# Fitting a minibinder to a Streptomyces sulfurtransferase

How does a small helical protein grip a surface where greasy side chains lie among charged ones? This site on a rhodanese-related sulfurtransferase from Streptomyces is made of strands and loops that mix tryptophan, methionine and leucine with acidic and basic residues. A binder has to cover the nonpolar patches while leaving each nearby charge a partner or access to water. All structures and outcomes here are model predictions, not experimental results.

Target sequence: MKEAENVLDWLQGWYSAQCNEDWEHEWGIKIDTLDNPGWSVRIDLGETDLEGHDFPRHDLKRGKDDWVMAWTSEMTFQAACGPGNLTEALTLFRKWAVENTPNERQDDHSPIPPAPDTAPSR

Starting binder, 80 residues: SPAREEVERFLERNEDYLREEYGDDYEEFAEEFSEEYVEEAEEGEVSLAELFPRAAEDSGLVDEDRAYEIFRHLFVRGYR

Here is the predicted structure of the unmutated complex.
Amino acid sequence: MKEAENVLDWLQGWYSAQCNEDWEHEWGIKIDTLDNPGWSVRIDLGETDLEGHDFPRHDLKRGKDDWVMAWTSEMTFQAACGPGNLTEALTLFRKWAVENTPNERQDDHSPIPPAPDTAPSR
Amino acid sequence: SPAREEVERFLERNEDYLREEYGDDYEEFAEEFSEEYVEEAEEGEVSLAELFPRAAEDSGLVDEDRAYEIFRHLFVRGYR
Repeated sequence: MKEAENVLDWLQGWYSAQCNEDWEHEWGIKIDTLDNPGWSVRIDLGETDLEGHDFPRHDLKRGKDDWVMAWTSEMTFQAACGPGNLTEALTLFRKWAVENTPNERQDDHSPIPPAPDTAPSR
Repeated sequence: SPAREEVERFLERNEDYLREEYGDDYEEFAEEFSEEYVEEAEEGEVSLAELFPRAAEDSGLVDEDRAYEIFRHLFVRGYR
């Protein structure tokens, strides 16, 4: 899947790629609203290709409700932002994730048919 | 001032938690955060939620992971 123009569709794809019957039982993504309007984002990076990669701290303010901060610490991408800046915060994550993940993991367009009566190993 | 009253109520409301997280450094943090908020909020330039992570980072009294967890505790709706 290419990086879609919609960052939320991209994030869903990234999350799905981490799910392997193990990762999603320990790790995850949280997006929450703030009491003083805004958003908080936490994305666990443990056991992903992004673990240990450096994210330059981002801190930008353009006005009272127009601000975004993002950073990583150990095994977590973290962001906080104004009420209109959620897409911007997630776009920072997408850009960093794409830059630090190999693009050509496997090219396959070969669909694996879901056999409802059998569970192929893959 | 209204800003001072606001930040004082915020700190009082969260005192037990902040003392647990900052320990002996609580009074230093609370004083510095209050003064910064009063200075910056007079013209409506900043909210408590925007200022806190910047102030926590600048103080260096806790590490970044801990500062972010404190931030979420204070400001995420329904977290606490």

Each variant is made from the running best and compared with it. Its mutations carry forward only if it ranks higher.

## Helix 3 and the flanking loops

Where does Pro53→Leu belong: stronger binder, weaker binder, or no change? A much stronger binder, by prediction. In binder helix 3, proline touches the target's Met69, whereas leucine reaches both Met69 and Trp71. Nearby, binder Glu57 trades its salt bridge with target Arg57 for contact with Trp71. Leucine plausibly covers this nonpolar patch more fully and suits a helix better. This variant becomes the running best.

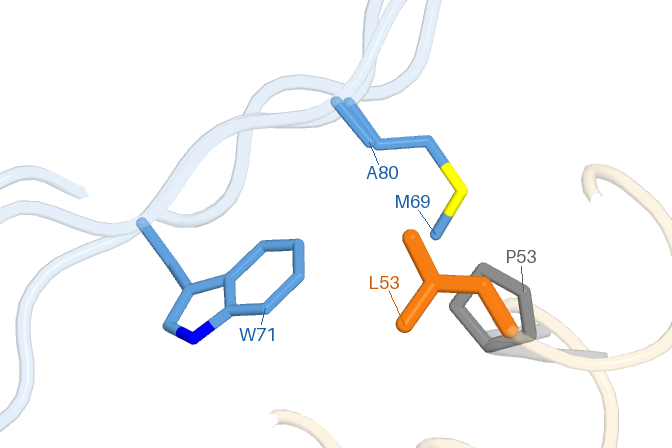
Pro53→Leu beside target Met69, Trp71 and Ala80, with the old side chain gray, the new one orange and target residues blue. The close-ups each come from a single predicted structure, whose polar contacts are dashed; the text follows the consensus of the predictions, so the two can differ.

Suppose Glu45→Asp + Val76→Leu enters the binder. What happens to binding? It is predicted to weaken. Both loop positions keep their contacts: a backbone hydrogen bond from 45 to target Lys61, and packing of 76 against target Asp32. The contacts leave this loss unexplained.

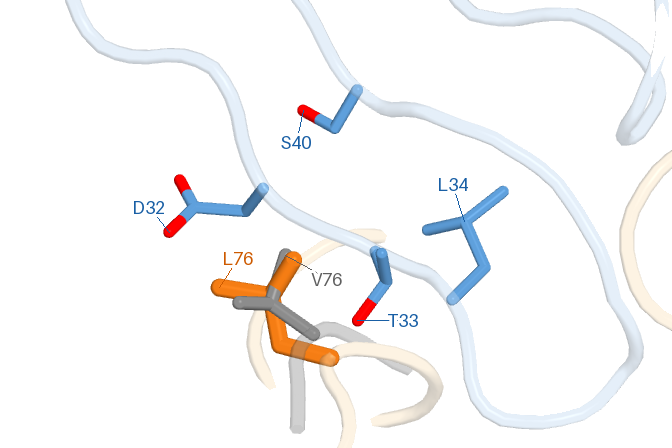
Val76→Leu with target Asp32, Thr33, Leu34 and Ser40.

## Helix 4 against the strands

Up, down, or flat: how does Arg72→Asp affect predicted binding? Down. The binder's arginine forms a salt bridge with target Asp32 and a hydrogen bond to Ser40, although it lies near the target's positive Arg42. Aspartate loses both bonds and puts a negative charge beside Asp32, while binder Glu69 loses its salt bridge to Arg42. Repulsion between the acids is a likely cause.

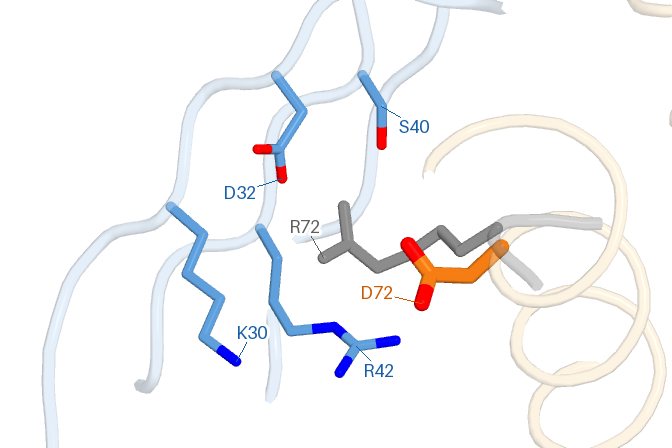
Arg72→Asp with target Lys30, Asp32, Ser40 and Arg42.

Is Glu64→Ser + Tyr68→Phe a better, worse, or equivalent binder? About equivalent, as modelled. Serine largely gives up the glutamate's contact with target Trp71. Phenylalanine, lacking a hydroxyl, loses hydrogen bonds to target Ser40 and the backbone of Val41 and Ala79, yet still rests against Arg42, Gln78 and Ala79. The ring may matter more than those bonds.

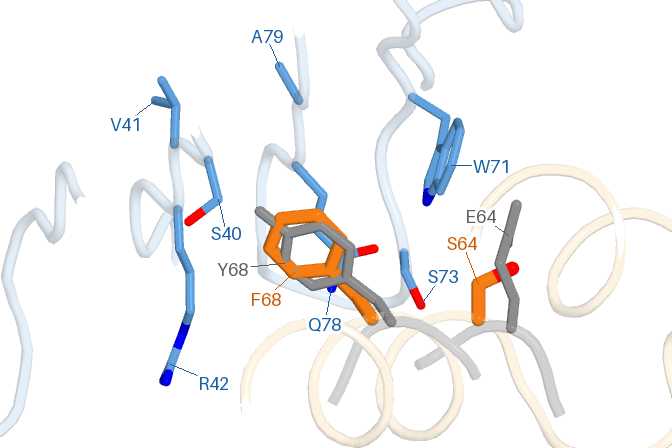
Glu64→Ser + Tyr68→Phe with target Ser40, Arg42, Trp71, Gln78 and Ala79.

## The ends of the binding helices

Does Glu50→Phe + Phe75→Asn strengthen binding? No, predicted binding gets far weaker. Binder Phe50 spreads across target Asp59, Lys61, Trp67 and Met69 but cannot keep the salt bridge to Lys61. Binder Asn75 retains the backbone hydrogen bond with target Asp35, while its packing moves from Asn36 to Leu34. Backbone bonds from binder residues 45, 48 and 49 also disappear. Either mutation could be responsible.

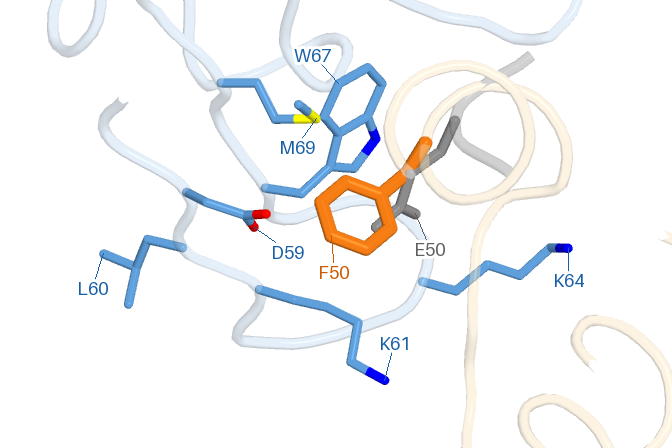
Glu50→Phe with target Asp59, Lys61, Trp67 and Met69.

Which bin fits Glu64→Ala + Arg77→Lys: stronger, weaker, or no change? Essentially no change in computed binding. Alanine leaves target Trp71. In the loop after helix 4, lysine only grazes the target, where arginine has a backbone hydrogen bond with its Thr33 and lies against Leu34 and Asp35. Neither original side chain appears essential.

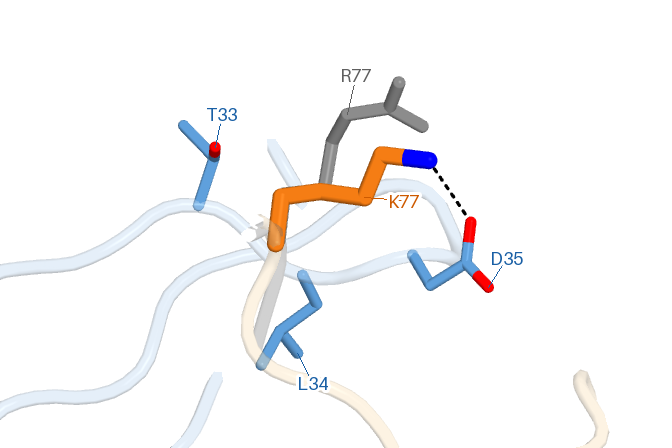
Arg77→Lys with target Thr33, Leu34 and Asp35.

If the binder takes on Arg72→Asn + Arg77→Pro, what happens to binding? It is expected to improve. Binder Asn72 exchanges the bonds to target Asp32 and Ser40 for a hydrogen bond to Gln78, and removes a positive charge near Arg42. Binder Pro77 loses the backbone bond to target Thr33 but stays against Leu34.

A neutral residue may suit a spot between opposite charges, and proline may steady the loop, but the variant isolates neither effect. Both mutations join Leu53 in the running best.

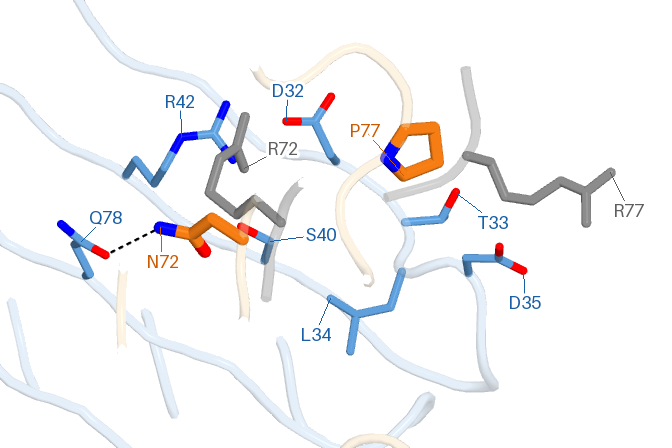
Arg72→Asn + Arg77→Pro with target Asp32, Thr33, Leu34, Arg42 and Gln78.

## Along helix 3

Does Glu50→Pro send binding up, down, or leave it flat? Roughly flat, in the prediction. Proline keeps contact with target Trp67 and loses the salt bridge to Lys61, so that bridge seems dispensable. Proline is often tolerated near the start of a helix, which may apply here.

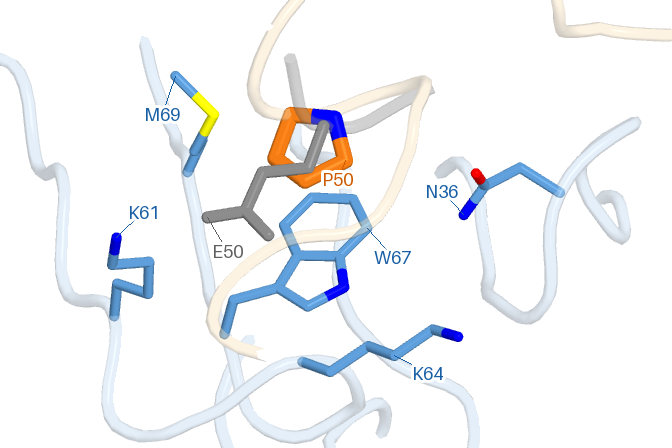
Glu50→Pro with target Lys61, Trp67 and Met69.

How does Leu48→Phe + Glu57→Asp rate: better, worse, or equivalent? A far worse binder, as computed. Binder residue 48 only brushes target Asn36 in either form. The shorter acid at binder position 57 keeps its salt bridge to target Arg57 but no longer lies against it. Binder Tyr68 and Phe75 also lose contact with target Ser73 and Asn36, respectively. These modest changes do not fully explain so large a drop.

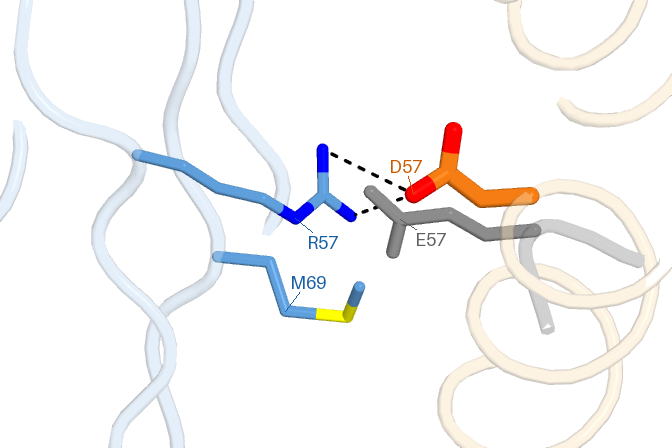
Binder Glu57→Asp with target Arg57 and Met69.

## Around the target's Asn36 and Lys61

Does Ser47→Asn + Phe75→His tighten binding? No, it is predicted to be far weaker. In the running best, the binder's loop residue Ser47 hydrogen-bonds to target Asn36, and Phe75 leans on that same residue. The variant cannot be placed reliably on the target, so its contacts are unknown. Disturbing both partners of Asn36 is one possible explanation.

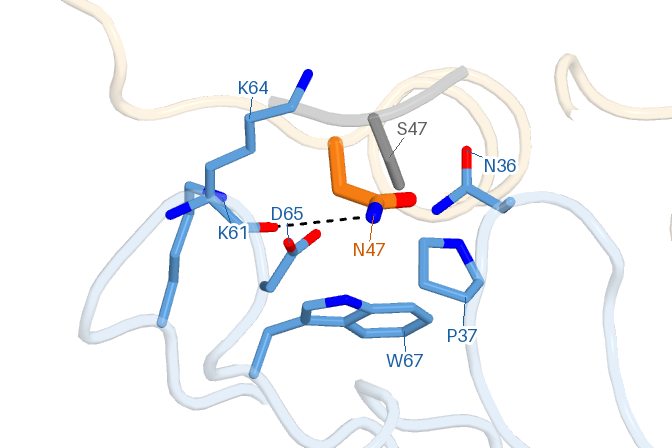
Ser47→Asn with target Asn36, Pro37, Lys64 and Trp67.

Stronger, weaker, or unchanged: where does Gly44→Ile + Glu45→Leu fall? Much weaker, by prediction. The binder loop loses its backbone hydrogen bond to target Lys61, and the new side chains merely skim Lys61 and Lys64. The whole binder shifts, losing contacts as far away as its Asn72 and Pro77. The loop may need glycine's flexibility, or an acid near these lysines.

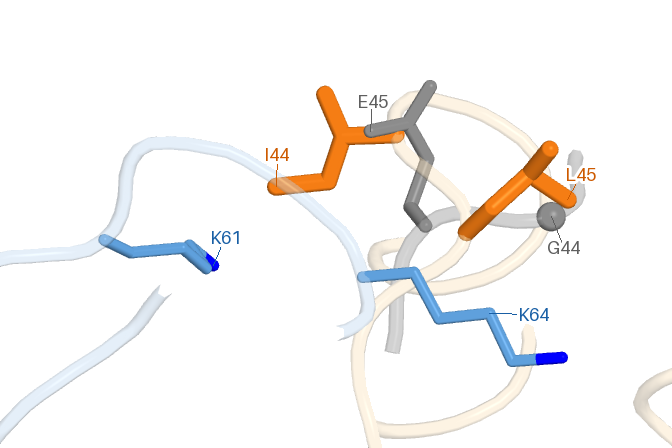
Gly44→Ile + Glu45→Leu with target Lys61 and Lys64.

## The strand face and its rim

Suppose Tyr68→Phe is introduced alone. How does binding respond? Little change is predicted. The binder's ring stays on target Trp71 and exchanges Ser73 for Gln78 and Ala79, while binder Asn72 loses its hydrogen bond to Gln78. As in the earlier paired variant, the hydroxyl appears optional.

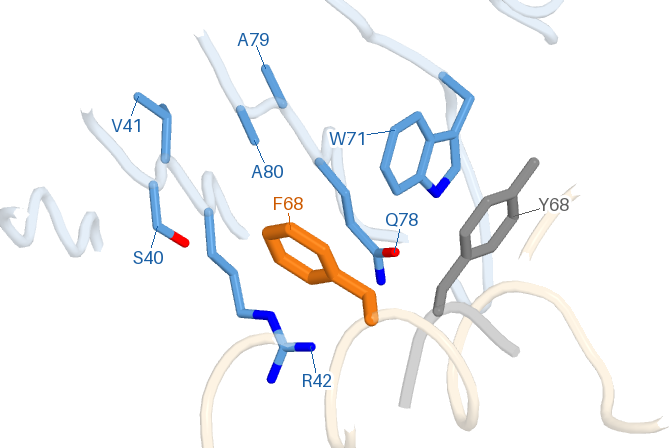
Tyr68→Phe with target Ser40, Trp71, Gln78 and Ala79.

Which way does Val46→Ala move modelled binding: up, down, or flat? About flat. This binder loop residue hardly reaches target Lys61 and Lys64 as valine, and only grazes Lys64 as alanine. There is probably little packing to lose.

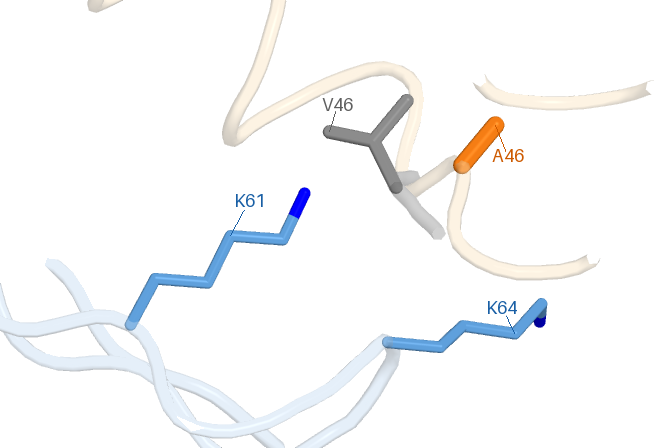
Val46→Ala with target Lys61 and Lys64.

Does Arg54→Lys + Phe75→Trp make a better, worse, or equivalent binder? Far worse, according to the prediction. Beforehand, binder Arg54 in helix 3 pairs with target Asp59, and binder Phe75 sits against target Asp35 and Asn36. No trustworthy arrangement emerges for the variant. Tryptophan may fit that loop poorly, or lysine may pair less well, but the two cannot be separated.

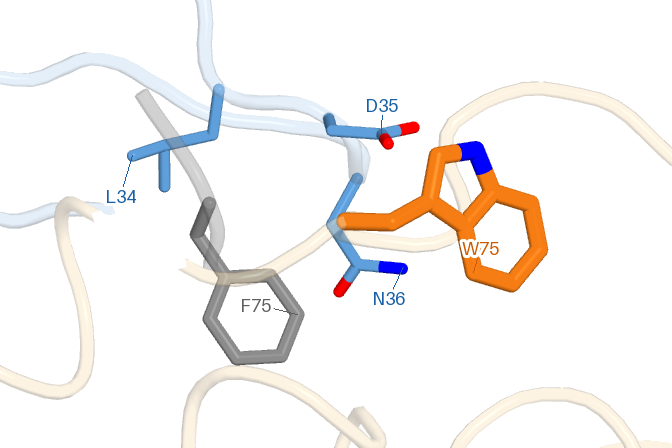
Phe75→Trp, with the variant laid onto the earlier design's pose, beside target Leu34, Asp35 and Asn36.

Is binding strengthened by Asp65→Ile? No, it is computed to weaken. In binder helix 4, isoleucine removes a negative charge near target Glu74 and touches both Ser73 and Glu74, but sacrifices the hydrogen bond to Ser73. Binder Asn72 also loses its bond to target Gln78. This polar edge seems to prefer a hydrogen-bonding partner.

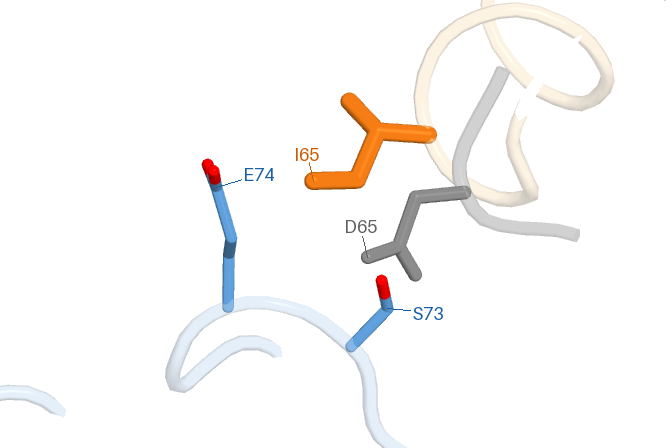
Asp65→Ile with target Ser73 and Glu74.

How should Glu36→Lys + Phe71→Leu be sorted: stronger, weaker, or no change? A far weaker binder, as modelled. Binder position 36, in helix 2, makes no lasting target contact either way. In helix 4, Phe71 spans target Leu34 and Ala80, whereas leucine reaches only Leu34, and binder residues 65, 68 and 72 lose contacts too. The missing ring is the more direct explanation, though the charge reversal may contribute.

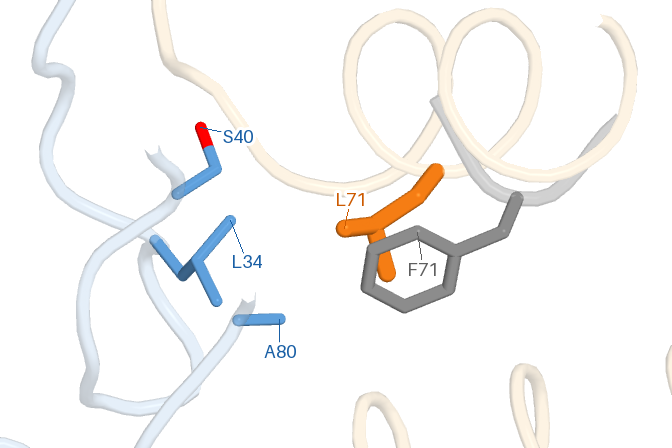
Phe71→Leu with target Leu34, Ser40 and Ala80.

## The interface as a whole

The best design overall carries Pro53→Leu + Arg72→Asn + Arg77→Pro. It ranks far above the start, and its interface is predicted with confidence.

Its sequence: SPAREEVERFLERNEDYLREEYGDDYEEFAEEFSEEYVEEAEEGEVSLAELFLRAAEDSGLVDEDRAYEIFNHLFVPGYR

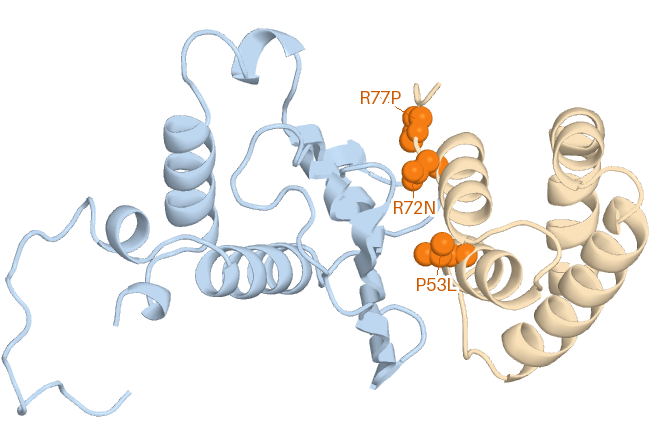
The whole final complex, with the target pale blue, the binder pale orange and the side chains that differ from the start as orange spheres.

The predictions favor a nonpolar center with polar edges. The clearest evidence supports leucine at binder position 53, over target Met69 and Trp71. At binder position 68, tyrosine and phenylalanine serve about equally. Paired mutations suggest keeping phenylalanine at 71, against target Leu34 and Ala80, and at 75, beside target Asp35 and Asn36. Every variant replacing Phe75 fares far worse, though each carries another mutation.

Around that center, the predictions favor a hydrogen-bonding residue at binder position 65, and neutral asparagine at 72 together with proline at 77. Less directly, they support retaining binder Ser47, Arg54 and Glu57 as partners for target Asn36, Asp59 and Arg57. Binder positions 46 and 64 tolerate smaller side chains, and 50 accepts proline. The changes they disfavor include an acid at 72, isoleucine at 65, and a pair of bulky nonpolar residues at 44 and 45, beside the target's lysines.